# Tuning a minibinder against an ISAzo13 family transposase

The target is an ISAzo13 family transposase from Pseudomonadota.

Target sequence: MSTQTGYRQDIEVQMKRLFATLSEKDRRRYAAIEAAKLGSGGISAISSLFGLDAKTVRRGLTELALLDDPAQGRVRKKAVDANN

Starting binder: MEEFLKKYSEKGKEKVRKAFREAMKNPTILTLLRVIRVVYREGRGILSEEGLEEFVDFLLEEIGDKIRRNQ

Structure prediction before any mutation:
């Protein structure tokens, strides 16, 4: 079967392996980056690859766009994650 | 694109148009994200959440396709 992304199958395997290790937040954002790279049809292809709804992929993209960050950057994430 | 901008303020329309022209001139993930940011900042409270999502879908299709062709 041909892949909808156009990537080689071994590449898609590695992408899925990475995806599986991510938090839900990072899954959305990673998926959004990959979808944007593919252009037309990219949301559909990446949604199918990772088993996400298209709305979830689009949310990841808007989240990335808004990372200039009304939560004032480093404060909460840095304090929580500082020791890990 | 102008159908999405119809309800935006004149200043908001100008900001979106400027960002969109820049992305079409230099299509990268970064310029795409900048357009999306402006769309949300100027369009929140004017378009519904679904309307904003549809606008983003349009932008991804238009600018994303150019990103791929310029690789």
């Amino acid at each position: 079967m041909s892949t909808q992304t156009g990537y080689r199958q071994d590449i898609e395997v590695q992408m899925k392996r990475l995806f599986a290790t991510l938090s839900e937040k990072d899954r959305r954002r990673y998926a959004a980056i990959e979808a944007a790279k593919l252009g037309s049809g990219g949301i559909s292809a990446i949604s199918s690859l990772f088993g996400l709804d298209a709305k979830t992929v689009r949310r990841g993209l808007t989240e990335l766009a808004l990372l200039d960050d009304p939560a004032q950057g480093r404060v909460r994430k840095k304090a929580v994650d500082a020791n890990n | 694109m102008e159908e999405f901008l119809k309800k935006y303020s004149e200043k908001g329309k100008e900001k979106v148009r400027k960002a969109f022209r820049e992305a079409m001139k230099n299509p990268t993930i970064l310029t795409l994200l900048r357009v999306i940011r402006v769309v949300y900042r100027e369009g929140r409270g004017i378009l519904s959440e679904e309307g904003l999502e549809e606008f983003v879908d349009f932008l991804l299709e238009e600018i994303g396709d150019k990103i791929r062709r310029n690789q």

All structures and binding effects described here are computer predictions, not laboratory measurements.

## The binder's third and fourth helices

Q: What do the binder mutations Val35Ala in helix 3 and Glu54Arg in helix 4 do, given that neither original residue steadily touches the target?

A: Predicted binding is essentially unchanged, so the starting design remains the running best. Neither new residue makes steady contact, though binder Arg37 and Glu53 lose their salt bridges to target Asp68 and Lys55.

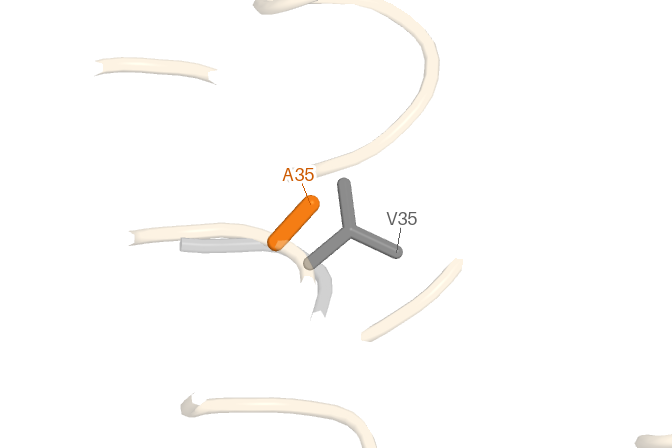
Val35Ala, with no target residue near enough to draw; close-ups show old side chains in gray, new ones in orange and target residues in blue. These views use one predicted model apiece and draw its polar contacts as dashes; only those that persist from model to model count as bonds in the text.

Q: Binder Leu33 and Ile36 cover target Leu61, Thr62, Leu64 and Ala65, while binder Glu53 pairs with target Lys55. How does Leu33Ile with Ile36Tyr and Glu53Phe fare?

A: Predicted binding is weaker, and the model cannot place the binder reliably. A bulky tyrosine may crowd the patch, and phenylalanine cannot form a salt bridge.

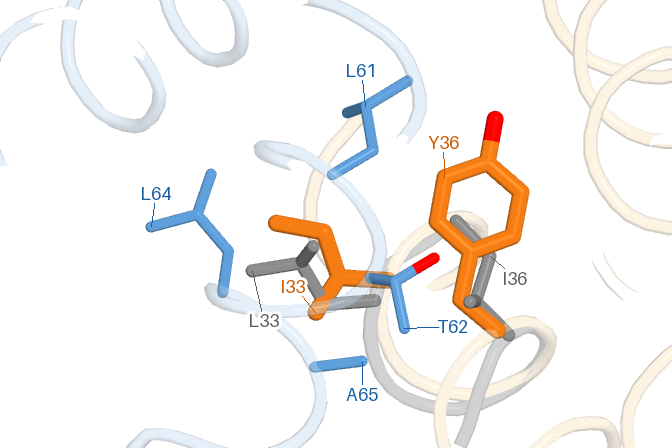
Ile36Tyr and Leu33Ile beside target Leu61, Thr62, Leu64 and Ala65.

Q: Binder Arg37 and Asp57 form salt bridges with target Asp68 and Arg58, and binder Glu61 hydrogen-bonds to target Ser40. What about Arg37Tyr, Asp57Glu and Glu61Tyr?

A: The predicted loss is large, with no dependable structure. Disturbing these polar links together is a plausible cause.

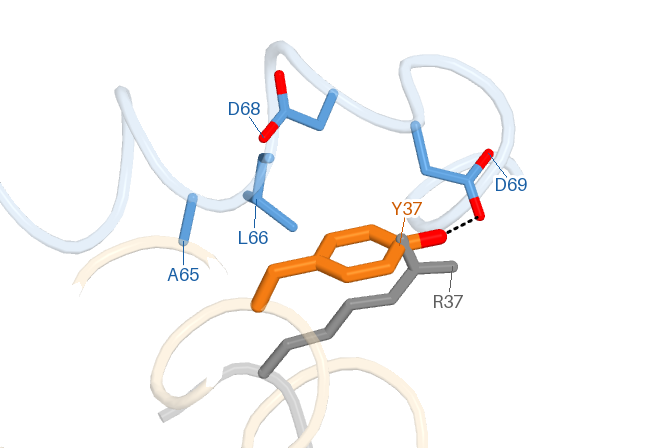
Arg37Tyr near target Ala65, Leu66, Asp68 and Asp69.

Q: Binder Leu30, Val35 and Leu52 have no steady target contacts. What happens with Leu30Glu, Val35Ala and Leu52Tyr?

A: Predicted binding is stronger, and this mutant becomes the running best. Binder Arg37 trades its salt bridge for a hydrogen bond to the backbone of target Asp68. Binder Tyr40 and Glu49 reach target Leu66 and Lys55, respectively, while some packing elsewhere disappears. The new residues do not explain the gain: Ala35 and Tyr52 make no steady contact, and Glu30 sits near the like charge of target Asp68.

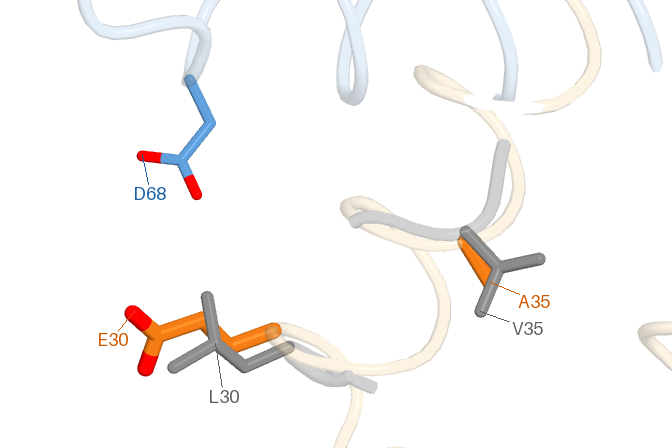
Leu30Glu and Val35Ala with target Asp68.

## Along the target's Lys55 to Asp69 stretch

Q: Binder Ile36 rests on target Leu61 and Ala65, Glu53 on target Lys55 and Arg58, and Glu61 on target Ser40. What do Ile36Leu, Glu53Thr and Glu61His do?

A: They bring a predicted loss. Leu36 keeps only target Leu61, Thr53 keeps only target Arg58, and His61 grazes target Ser40. Thinner packing and the missing salt bridge to target Lys55 probably both contribute.

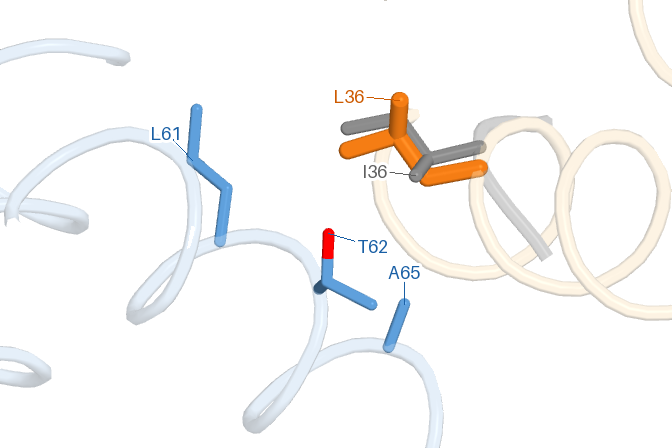
Ile36Leu beside target Leu61, Thr62 and Ala65.

Q: Binder Arg37 bonds to the backbone of target Ala65 and Asp68 and pairs with target Asp69. In helix 4, Asp65 and Arg68 bond to the backbone of target Ser40 and Leu38. What follows from Arg37Tyr, Asp65Thr and Arg68Tyr?

A: Predicted binding is much weaker, and the binder's placement is uncertain. Backbone hydrogen bonds demand precise reach and direction, which the replacements may lack.

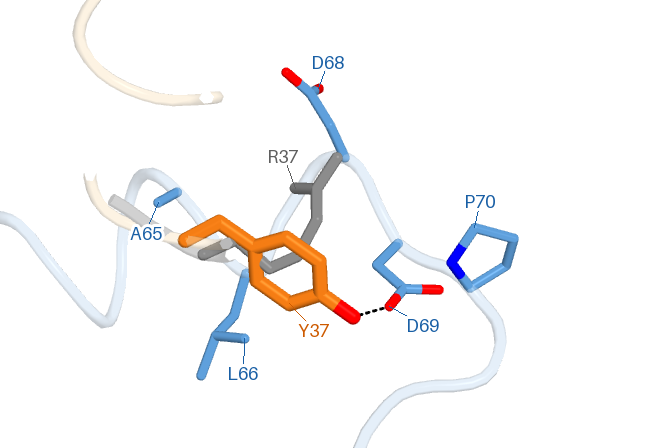
Arg37Tyr with target Ala65, Leu66, Asp68, Asp69 and Pro70.

Q: Binder Tyr40 lies against target Thr62 and Leu66, while binder Arg41 and Asp57 pair with target Asp69 and Arg58. How do Tyr40Val, Arg41Ile and Asp57Gln compare?

A: Predicted binding weakens. Val40 retains both neighbours, but Ile41 and Gln57 only brush the target, so the lost salt bridges are likely culprits.

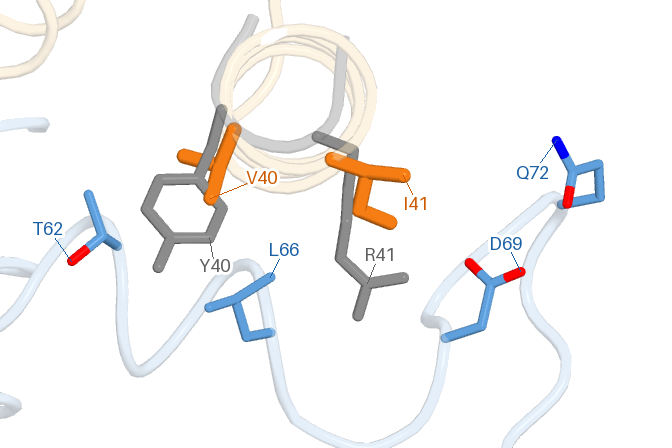
Tyr40Val and Arg41Ile near target Thr62, Leu66, Asp69 and Gln72.

Q: Binder Leu60 nestles against target Ala36, Gly39 and Ile43. What if Leu60Ile joins Tyr40Ala and Arg68Lys, altering the ring on target Thr62 and Leu66 and the arginine on target Leu38?

A: A large predicted loss follows. Ala40 has no steady contact, Lys68 loses the backbone hydrogen bond, and Ile60 exchanges target Ala36 for Leu61. Alanine seems too short to span the gap, though any of these changes could matter.

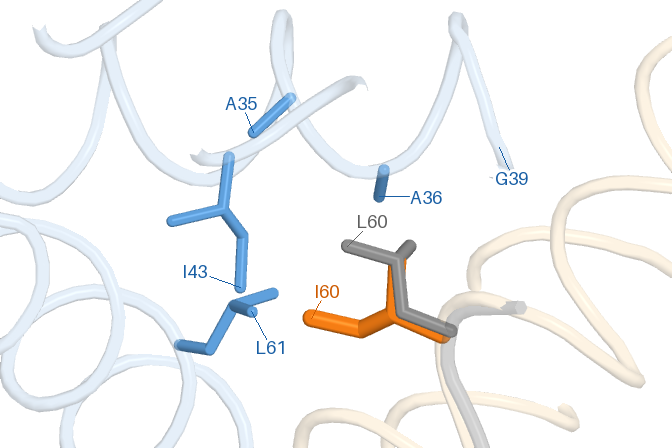
Leu60Ile among target Ala35, Ala36, Gly39, Ile43 and Leu61.

## Around the edge of the interface

Q: Binder Phe20 in helix 2, Arg44 in a loop and Gly51 in helix 4 all lack steady target contacts. What do Phe20Tyr, Arg44Lys and Gly51Glu change?

A: They yield a predicted gain, and all are carried into the running best. None steadily touches the target, so the contacts offer no explanation. Glutamate favors helices more than glycine does and might stabilize helix 4.

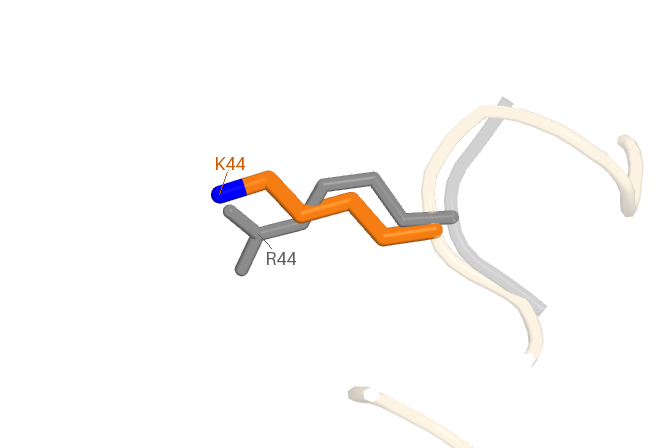
Arg44Lys, with no target residue close enough to show.

## Opposite target Arg58

Q: Binder Lys44 has no steady partner, while Asp57 pairs with target Arg58. What is the effect of Lys44Arg with Asp57Glu?

A: Predicted binding is far weaker, although Glu57 keeps the salt bridge and Arg44 makes no steady contact. Since earlier running bests carry Arg44, suspicion falls on glutamate's extra length, but the contacts do not settle it.

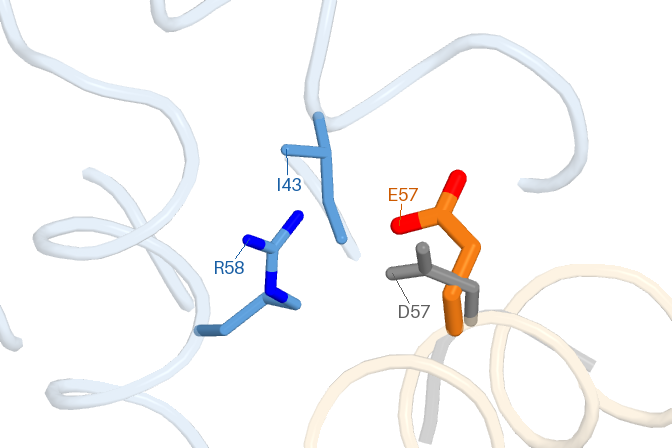
Asp57Glu beside target Ile43 and Arg58.

Q: Binder Glu49 now only skims target Lys55. What happens when Glu49Tyr accompanies Asp57Ile, which replaces the partner of target Arg58?

A: The mutant suffers a large predicted loss. Tyr49 and Ile57 lean on target Lys55 and Arg58, respectively, but neutral packing appears to be a poor substitute for acids facing these positive charges.

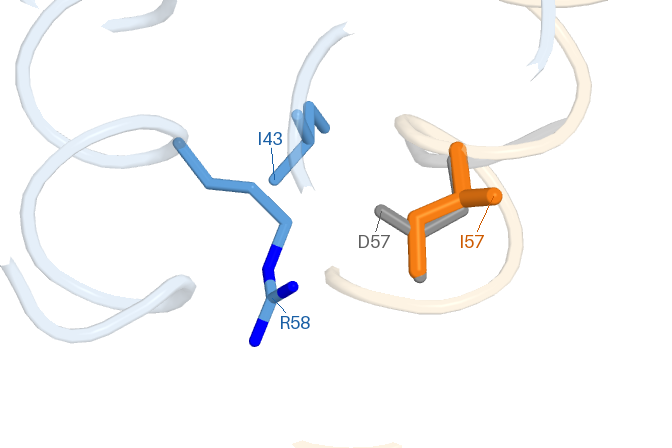
Asp57Ile beside target Ile43 and Arg58.

Q: Binder Asp57 meets target Arg58, Glu61 touches target Ser40, and the terminal Gln71 has no steady contact. What about Asp57Arg, Glu61Gln and Gln71Trp?

A: Predicted binding weakens sharply, and no trustworthy arrangement emerges. Binder Arg57 would face target Arg58, probably turning attraction into repulsion.

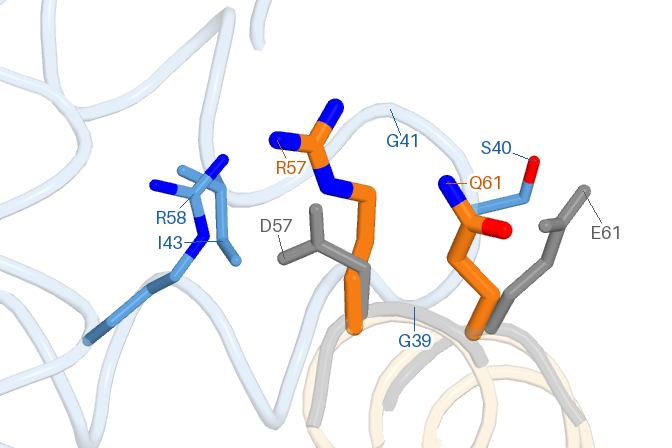
Asp57Arg and Glu61Gln, overlaid on the earlier design's pose, near target Ser40, Ile43 and Arg58.

## Target Ala65 and the Ser40 loop

Q: Binder Leu33 sits on target Leu64 and Ala65, and binder Asp65 bonds to the backbone of target Ser40. How does Leu33Glu with Asp65Ser fare?

A: The predicted loss is large, leaving the complex unresolved. Burying a charge against nonpolar residues is likely costly, and serine may not reach the loop.

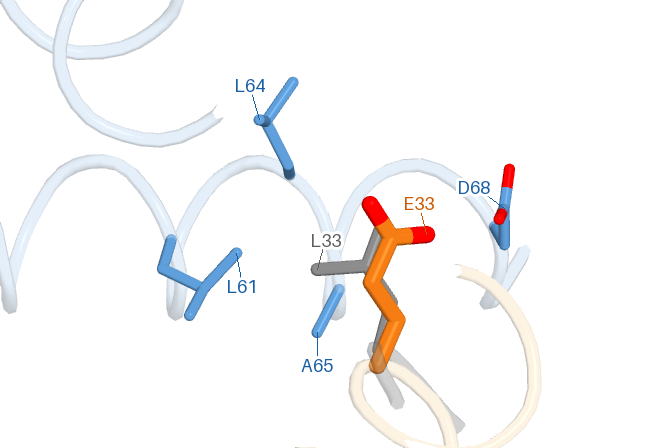
Leu33Glu near target Leu61, Leu64, Ala65 and Asp68.

Q: What if those same positions take Leu33Ile and Asp65Tyr, while Arg37Ser replaces the binder arginine touching target Ala65, Asp68 and Asp69?

A: Predicted binding is again much weaker, with no reliable docking. Serine lacks arginine's reach and charge, and tyrosine may be too bulky for the loop.

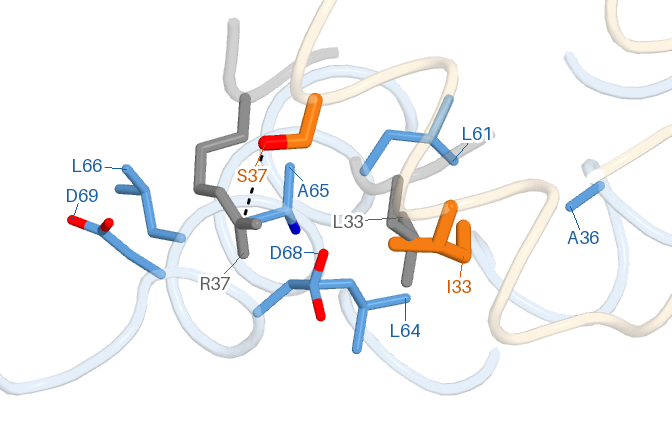
Arg37Ser and Leu33Ile near target Leu61, Leu64, Ala65, Asp68 and Asp69.

Q: Neither binder Tyr8, in a loop, nor Arg69, in helix 4, steadily contacts the target. What do Tyr8Leu and Arg69Glu do?

A: Predicted binding strengthens, making this the running best. The new residues also lack steady contacts, but binder Leu60 regains target Gly39 and binder Asp65 adds a hydrogen bond to target Ser40. The effect is presumably indirect, perhaps through the seating of helix 4.

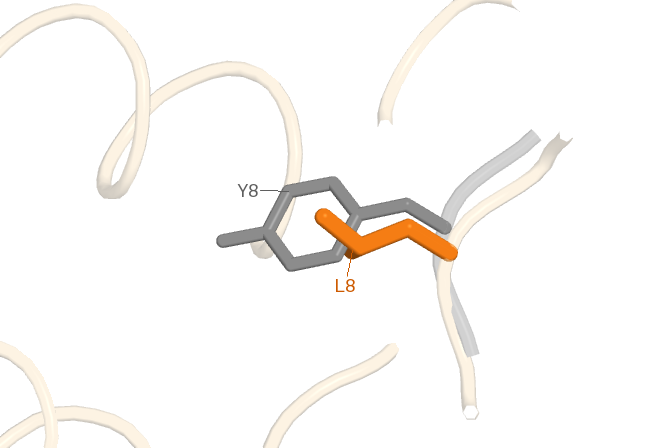
Tyr8Leu, with no target residue within drawing range.

## The contact face of helix 4

Q: Binder Glu53 pairs with target Lys55 and Arg58, Asp57 pairs with target Arg58, and Leu60 fits among target Ala35, Ala36, Gly39 and Ile43. What comes of Glu53Arg, Asp57Glu and Leu60Phe?

A: A large predicted loss results, and the model finds no convincing fit. Charge reversal, a longer acid and a ring in a snug space could each contribute.

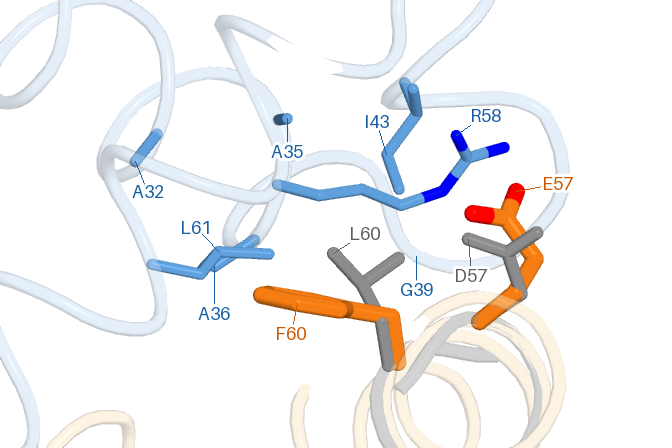
Leu60Phe and Asp57Glu, overlaid on the earlier design's pose, near target Ala35, Ala36, Gly39, Ile43 and Arg58.

Q: Binder Lys44 has no steady contact, while Asp57 and Glu61 touch target Arg58 and Ser40. How about Lys44Glu, Asp57Glu and Glu61Arg?

A: Predicted binding is weaker. Arg61 still touches target Ser40, and Glu57 keeps its salt bridge but loses its packing against target Arg58. Binder Leu60 also slips off target Ala35, suggesting that the longer side chains may nudge the helix.

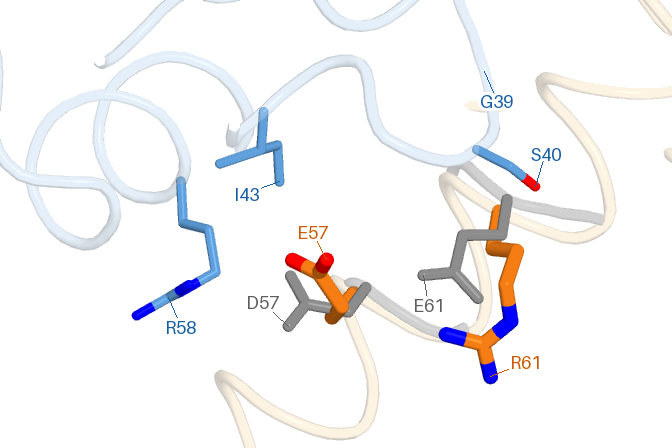
Asp57Glu and Glu61Arg with target Gly39, Ser40, Ile43 and Arg58.

Q: Binder Tyr52 now hydrogen-bonds to target Thr62, Asp65 grips both backbone and side chain of target Ser40, and Glu69 has no steady partner. What do Tyr52Leu, Asp65Glu and Glu69Arg bring?

A: Predicted binding is far weaker. Leu52 cannot make the hydrogen bond, and Glu65 keeps only the backbone bond. Binder Tyr40 and Glu49 also lose their hold on target Leu66 and Lys55, hinting at wider loosening.

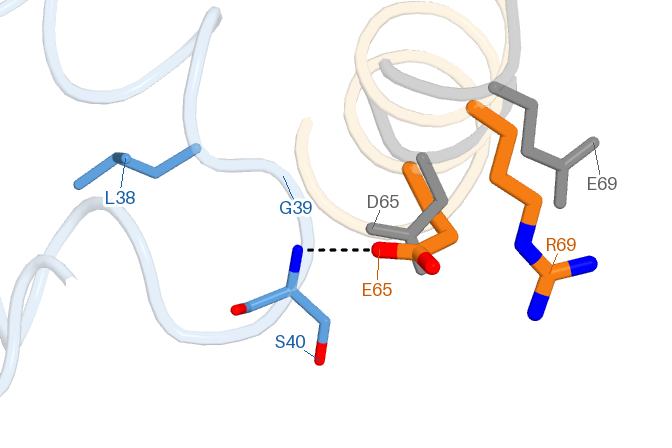
Asp65Glu and Glu69Arg near target Leu38, Gly39 and Ser40.

## The whole interface

The best design carries Tyr8Leu, Phe20Tyr, Leu30Glu, Val35Ala, Arg44Lys, Gly51Glu, Leu52Tyr and Arg69Glu. Its interface is confidently modelled, and its predicted binding is much stronger than the starting design's.

Final binder: MEEFLKKLSEKGKEKVRKAYREAMKNPTIETLLRAIRVVYREGKGILSEEEYEEFVDFLLEEIGDKIRENQ

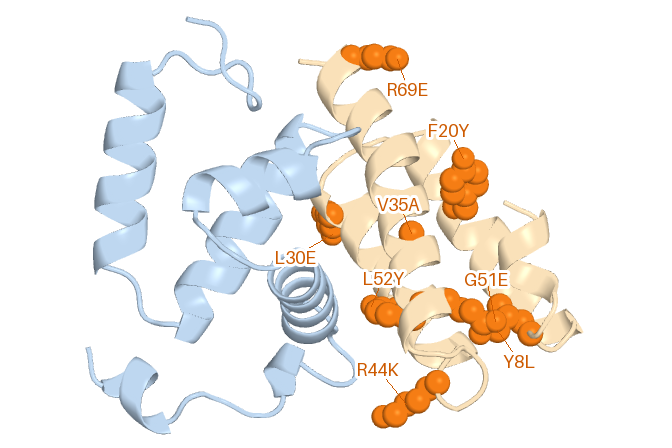
The final complex, with the target pale blue, the binder pale orange and side chains that differ from the start as orange spheres.

On binder helix 3, the predictions favor nonpolar Leu33 and Ile36 against target Leu61, Leu64 and Ala65, the Tyr40 ring over target Thr62 and Leu66, and long, positive Arg37 and Arg41 near target Asp69.

On helix 4, they favor acidic Glu49, Glu53 and Asp57 opposite target Lys55 and Arg58, with the Tyr52 hydroxyl reaching target Thr62. Binder Leu60 supplies a compact nonpolar contact around target Ala36 and Ile43. Binder Glu61 rests on target Ser40, while binder Asp65 and Arg68 hydrogen-bond to target Ser40 and Leu38.

The predictions discourage removing these charges, crowding the nonpolar patches, or lengthening binder Asp57 or Asp65 even to glutamate, though combined mutations leave individual effects uncertain. Every predicted gain comes from positions without steady target contact at the time, so the favored approach is to preserve the contacting residues and vary those around them.